# Nanobody swaps at a charged site on a bacterial acyl-CoA thioesterase

This site on a bacterial acyl-CoA thioesterase posed a problem of mixed chemistry. Its strands and loops placed arginines and glutamates around a small patch of prolines, serines and aliphatic side chains. A binder had to cover that patch while accommodating nearby charges of both signs, which are costly to take out of water without a partner.

Target sequence: MSDFHFSMPLRVRVRDLNYGGHVGNDVVLGYFQEGRAGYLGRIGGFSEVDIGGCGIILPEAHVNYRAEMFLGDELELKVRIGELGRSSMRMEYRLERAGEVTADGWTALVAFDYGRRRPVRLPQGFVEAVTRFETGEKDNE

Starting binder, a nanobody (VHH) of 112 residues: EVQLVESGGGLVQAGGSLRLSCVASGITLGDYLNAWYRQPPGNERDWVATIISGVTLYADSVKGRFTVSRDNAKNTLYLQMNSLEPEDTATYYCWDDDYDIWGQGTLVTVSS

Computed backbone of the complex, before any changes:
Amino acid sequence: MSDFHFSMPLRVRVRDLNYGGHVGNDVVLGYFQEGRAGYLGRIGGFSEVDIGGCGIILPEAHVNYRAEMFLGDELELKVRIGELGRSSMRMEYRLERAGEVTADGWTALVAFDYGRRRPVRLPQGFVEAVTRFETGEKDNE
Amino acid sequence: EVQLVESGGGLVQAGGSLRLSCVASGITLGDYLNAWYRQPPGNERDWVATIISGVTLYADSVKGRFTVSRDNAKNTLYLQMNSLEPEDTATYYCWDDDYDIWGQGTLVTVSS
């Protein structure tokens, strides 16, 4: 199993609940987005709009709903980049409550020049930052 | 032994249509990012169209005339080119993002 090297805490809030008293299915994508922003900031001060001279677009998201989440639940959101192409990447997400998976999924992300409205190659500095972060914690010097 | 092989190029009159094919072997195209590029005579290779999952993107110069699609059962990427213009004359290349590989290209010549 490939490890997750990034995680952040989340707490389920009242506004996250649907009428049935559990976290709405749509809210999970919002949780994933918070994790994506945190991940990008951690690896090199990047954001969704700036990964080193371009932004990203998100053509596809996939979510598995494993367990319902309720008000006051304390969650751990884990994020990684599992696949890296020349212009695209797959970011993977796992939500846990007390070690039990409540949701997981992934998003396809594409490096994108908003000004020219076209896909571009992932910036080299970004690729190096991702590679270093996802592989650099395997070795103890 | 990863390969992309383009076919379907040829000579066509302005206003005509062609369908290009790109058959992949050694990899599965799946839902990953694939693209078409073209290189006009004496010019740089330029982006034409991209497909990733169910999303398609087009260069402004081909939008409305060209359609990129993918048939995963045949592991094949297509470019349907309609209303061809002499400016569309180029060698067309198929590209796979994940392996960063190109096909050898197929020549399209559009005559007036």

Every structure and binding outcome here came from computation rather than experiment. Residues are numbered sequentially along each chain, not by an antibody scheme. Each mutant carried one or more swaps in the binder and was compared with the baseline, the best design up to that point.

## CDR3, CDR1 and the target's loop

Binding after D100→T was predicted to be far worse than that of the baseline. In CDR3, D100 had rested against R86, on a loop of the target, and formed a salt bridge with it. Threonine is neutral and branches close to the backbone, and the mutant could not be placed on the target with confidence. Loss of the charge pair was a plausible cause, and D100 stayed.

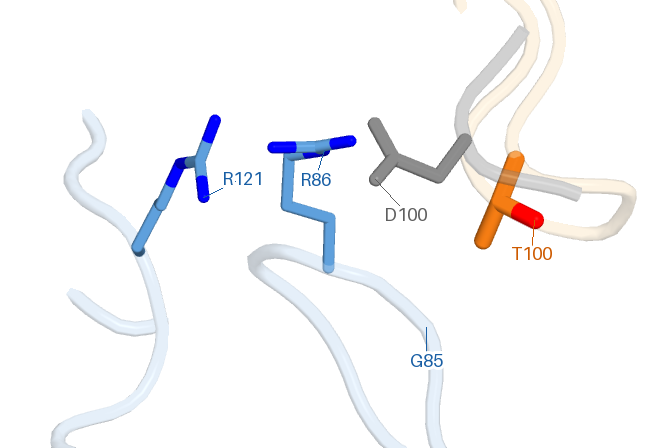
D100→T beside target G85, R86 and R121, with the old side chain in gray, the new one in orange and target residues in blue. Each close-up shows one of several predicted models, with close polar atoms joined by dashes; some don't hold up in repeat predictions, and the text doesn't count them.

The L33→D swap sharply reduced predicted affinity. L33, in CDR1, had lain against target S88 and V110, whereas the aspartate mutant had no reliable binding geometry. Burying a carboxylate beside a valine probably cost more in lost hydration than the site could repay. The swap was dropped.

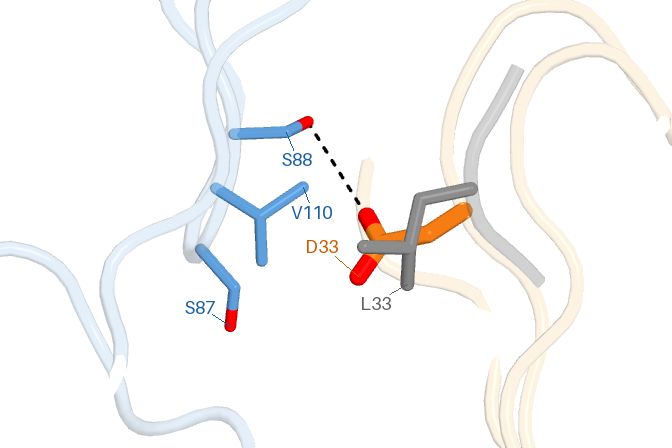
L33→D with target S87, S88 and V110.

With L33→M/G54→K, binding was expected to be better, and this mutant became the baseline. M33 kept the contacts with target S88 and V110 and also reached S87 and P119, as a flexible, unbranched side chain might. In CDR2, G54 had made no steady contact, and K54 only grazed target E60. Elsewhere, binder L57 eased off target P119, and binder D97 lost a hydrogen bond to the target S87 side chain. Methionine's wider reach and lysine's charge near a glutamate could each have helped, but neither swap was tested alone.

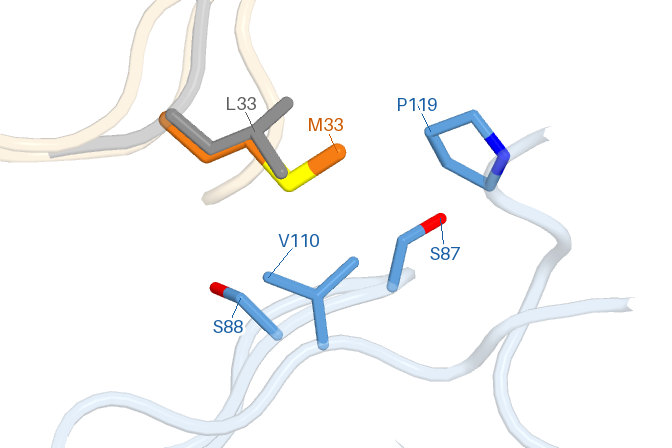
L33→M with target S87, S88, V110 and P119.

Modelled binding after M33→Y/L57→K was far worse than that of the baseline. M33 had fitted among target S87, S88, V110 and P119, while L57 in CDR2 had lightly touched target I57, F112 and P119. No dependable complex emerged. A rigid ring may have crowded the first spot, or a charge may have suited the nonpolar second spot poorly. Neither swap was kept.

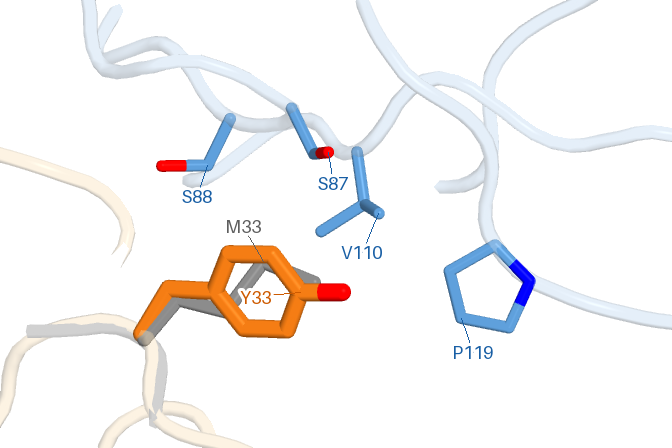
M33→Y, laid onto the earlier design's pose, with target S87, S88, V110 and P119.

The D100→N swap was predicted to reduce affinity greatly. In this baseline, D100 lay against target R86 and formed salt bridges with both R86 and R121. Asparagine has nearly the shape of aspartate without the charge, yet the mutant found no convincing position. This pointed to the charge itself as important, and D100 was retained.

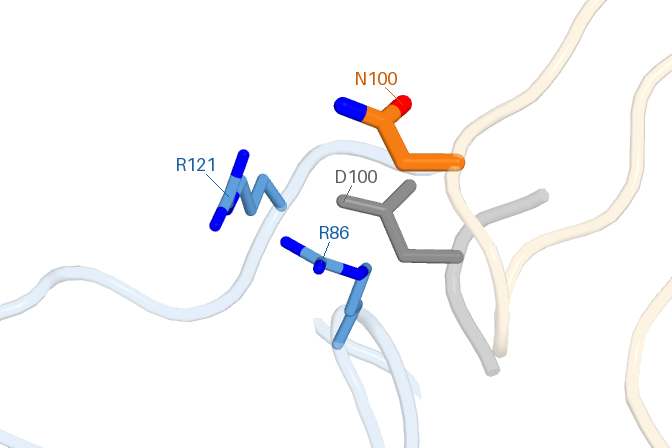
D100→N with target R86 and R121.

With D100→S, binding was expected to be far poorer. A short, neutral hydroxyl could not reproduce the salt bridges to target R86 and R121, and the binder's placement was again uncertain. Polarity alone seemed insufficient here, so the baseline stood.

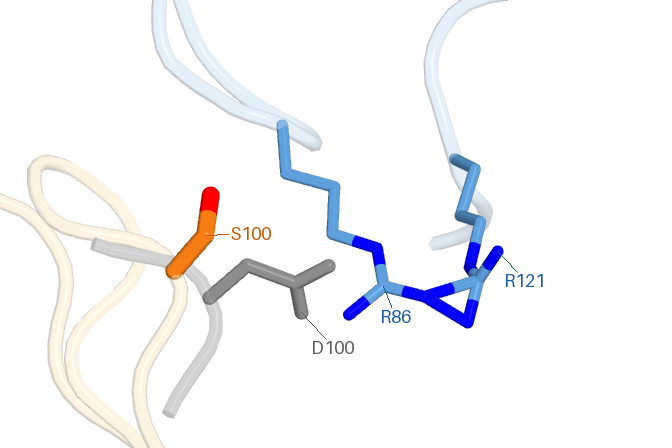
D100→S with target R86 and R121.

## CDR2 and the strand at target E60

Binding after M33→W/S53→N was computed to be far worse than that of the baseline. The pair put the largest side chain where M33 had met target S87, S88, V110 and P119, and it replaced the CDR2 serine that hydrogen-bonded to target E60. The model settled on no trustworthy arrangement. Crowding by tryptophan and disruption of the hydrogen bond were both possible causes, and both swaps were discarded.

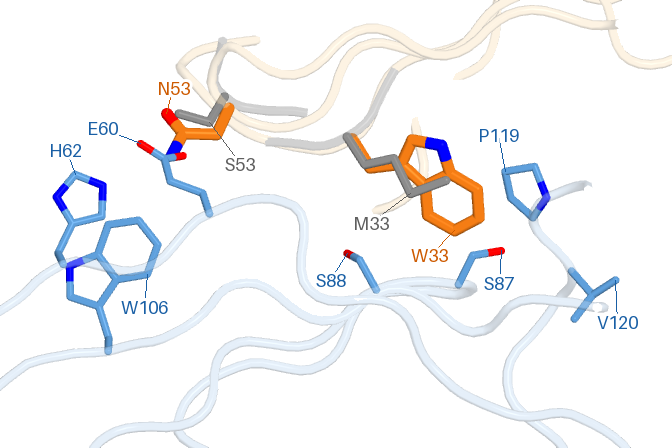
M33→W/S53→N, laid onto the earlier design's pose, with target residues including E60, S87, S88 and P119.

The S53→A swap sharply lowered predicted affinity and was not kept. Alanine is serine without the hydroxyl, and A53 merely brushed target E60 where S53 had hydrogen-bonded to it. The likely penalty was a target carboxylate left at the interface without its donor.

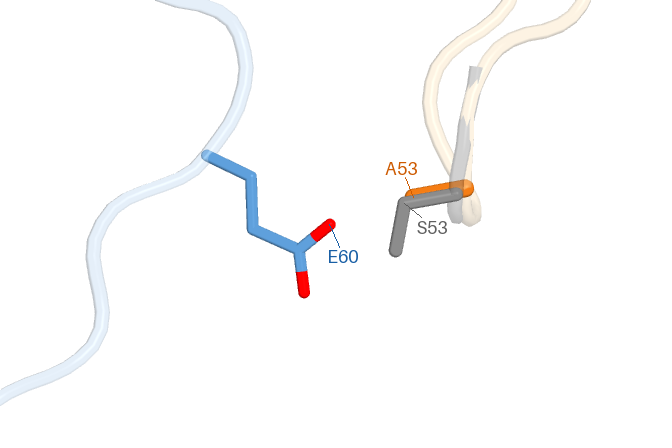
S53→A with target E60.

With K54→R, binding was expected to be comparable. Both side chains are long and positive, and each made only glancing contact with target E60. Arginine's extra hydrogen-bonding capacity apparently went unused, and K54 remained in the baseline.

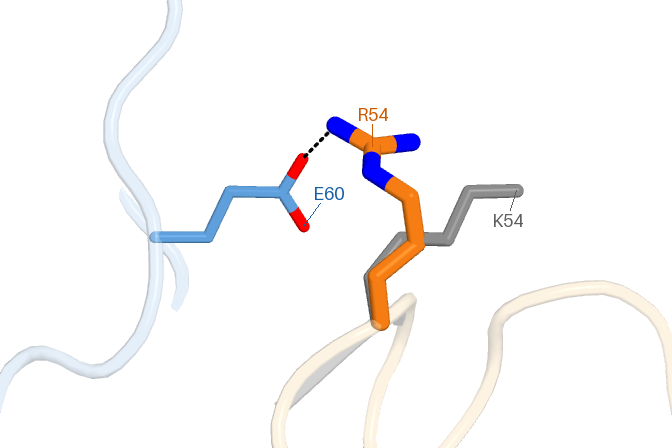
K54→R with target E60.

## The target's loop backbone and nonpolar patch

Predicted binding after D97→E was far worse than that of the baseline. D97, in CDR3, had sat against target G85, R86 and S87, hydrogen-bonding to the backbone of R86, S87 and S88 and to the S88 side chain. E97 kept those bonds but lost the packing on S87 and a separate backbone-to-backbone bond with R86. Binder M33 also came away from target S88 and V110, while binder D60 gained contact with target R117. The extra methylene seemed to preserve the carboxylate's bonds at the price of shifting the binder, and D97 stayed.

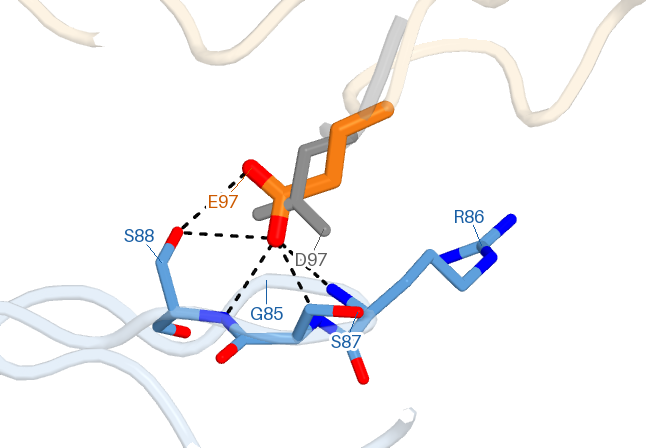
D97→E with target G85, R86, S87 and S88.

The L57→P swap greatly reduced computed affinity and was dropped. Binder L57 had only skimmed target I57, F112 and P119, so lost contacts hardly explained why the mutant had no well-defined position. Proline restricts the backbone and removes its amide hydrogen, which may have distorted this end of CDR2.

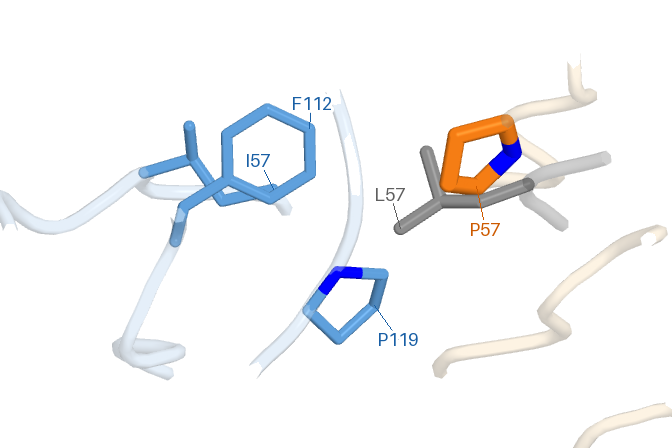
Binder L57→P with target I57, F112 and P119.

With D98→I, binding was expected to be better, and the swap entered the baseline. Both the old and the new CDR3 residue made only slight contact with target G85, so the local contacts did not explain the gain. Elsewhere, binder Y32 recovered the packing against target E83 seen in the starting design. Removing a charge from an acidic loop, or adding a branched side chain, might have altered how the loops sat.

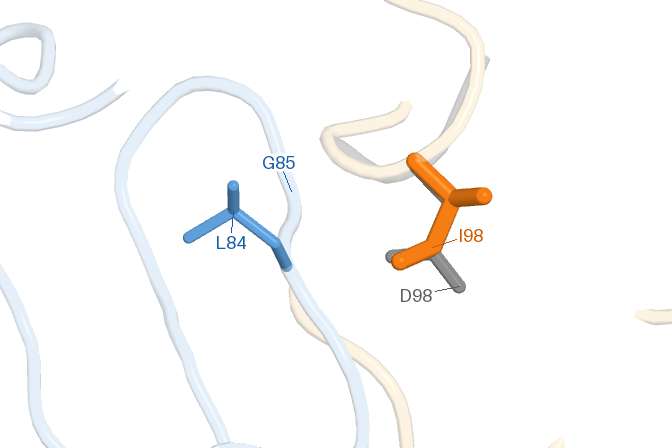
D98→I with target L84 and G85.

Binding after D100→Y was predicted to be far worse than that of the baseline. In this model, D100 lay against target R86 without a clear salt bridge, and Y100 lay against both G85 and R86. Broader contact apparently could not replace a compact negative group near the target's arginines, which can attract them even without a close ion pair. D100 was kept.

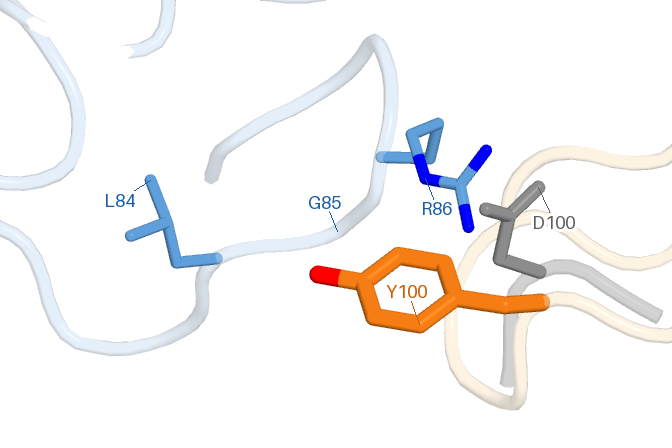
D100→Y with target L84, G85 and R86.

## Polar contacts across the three CDRs

The S53→G swap enhanced predicted affinity and was carried into the baseline. S53 had packed against target E60 and hydrogen-bonded to it, whereas G53 scarcely reached it. However, the backbone of binder K54 now formed a hydrogen bond to E60. Glycine permits backbone angles that alanine disfavors, so it probably let CDR2 offer a replacement donor. That would reconcile this mutant with S53→A, which lost the hydroxyl and gained nothing in return.

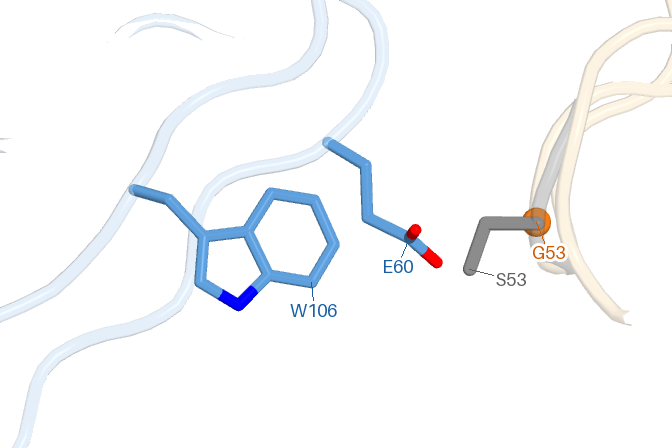
S53→G with target E60 and W106.

With D97→K, binding was expected to be far poorer. D97 had nestled against the target stretch from G85 to S88, where backbone amides and a serine hydroxyl suited a hydrogen-bond acceptor. Lysine brought a long, positive donor next to target R86, and no credible complex was found. As with glutamate, the result suggested that this spot needed a short acid, and the baseline stood.

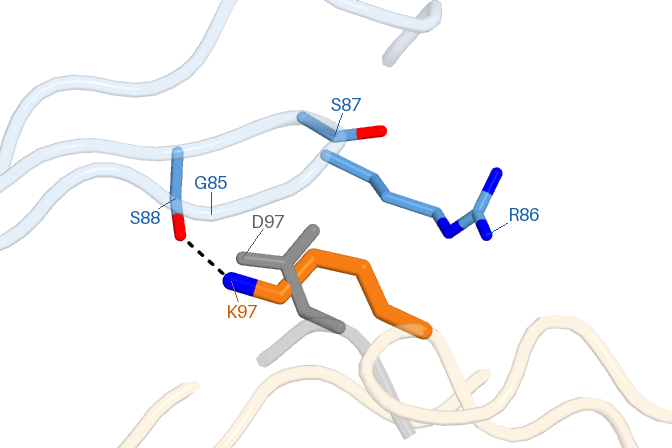
D97→K with target G85, R86, S87 and S88.

Modelled binding after I52→Y/D100→E was far worse than that of the baseline. I52, in CDR2, had covered target P59 and A108, while D100 had touched target R86 and formed a salt bridge with R121. The mutant could not be positioned reliably. Tyrosine may have been too bulky, or glutamate may have carried the charge too far out, and the pairing left the cause open. Neither swap was kept.

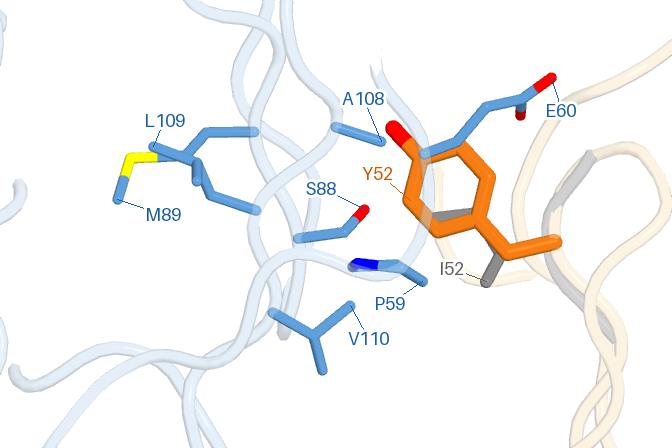
I52→Y with target residues including P59, E60, A108 and V110.

The Y32→L swap reduced predicted affinity. Y32, in CDR1, had lain against target E83 and R90 and hydrogen-bonded to E83, whereas L32 kept only a faint contact with E83. Leucine presumably lacked the reach and the hydroxyl that suited this charged surface, and Y32 was retained.

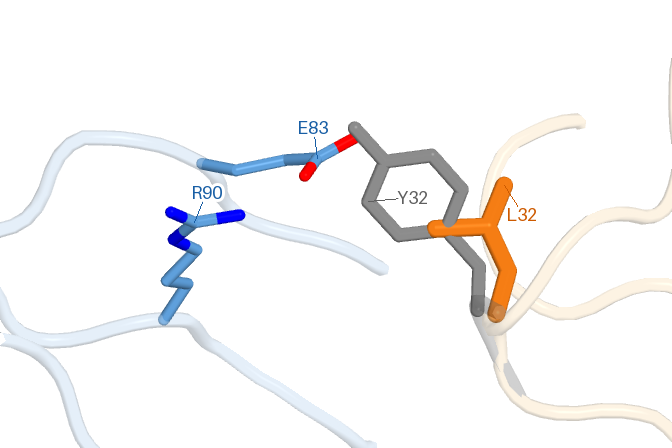
Y32→L with target E83 and R90.

## The whole interface

The best design carried L33→M/S53→G/G54→K/D98→I. It was predicted to bind far better than the starting nanobody, and its interface was modelled with confidence.

Final sequence: EVQLVESGGGLVQAGGSLRLSCVASGITLGDYMNAWYRQPPGNERDWVATIIGKVTLYADSVKGRFTVSRDNAKNTLYLQMNSLEPEDTATYYCWDDIYDIWGQGTLVTVSS

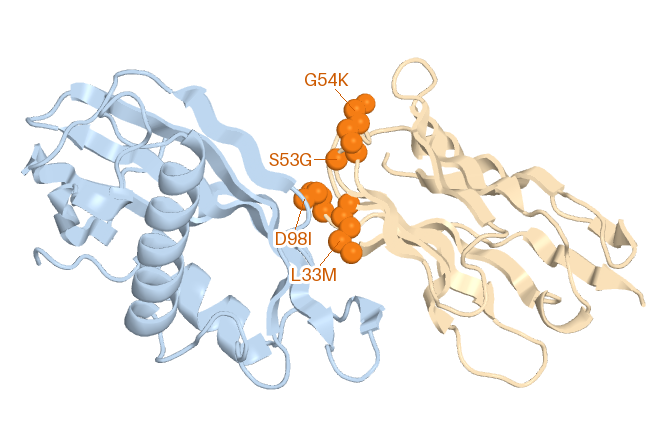
The final complex, with the target in pale blue, the binder in pale orange and the side chains that differ from the start as orange spheres.

The predictions favored aspartates at binder positions 97 and 100, facing the target's loop around R86. D97 bonded to the loop backbone and tolerated neither extra length nor lysine's positive side chain. D100 sat by target R86 and R121, and every neutral replacement tried fared far worse. Glutamate there was tested only alongside another swap.

On the nonpolar patch, the favored design used medium-sized hydrophobic side chains: M33 against target V110 and P119, I52 against P59 and A108, and V55 against P59. The binder's framework also took part, with W47 on target R118 and P119, and with D46 and D60 forming salt bridges to target R118 and R117, respectively. Binder V55 and these framework residues were never varied.

The target's glutamates appeared to want hydrogen-bond donors. Binder Y32 served E83, while E60 was served by a serine at binder position 53 or, better, by the neighboring backbone when that position was glycine. Lysine and arginine were comparable at binder position 54, and isoleucine was preferred to aspartate at 98. The predictions argued against aspartate at 33, alanine at 53 and proline at 57. Aromatic rings at 33 or 52 also warranted caution, although that evidence came only from paired swaps.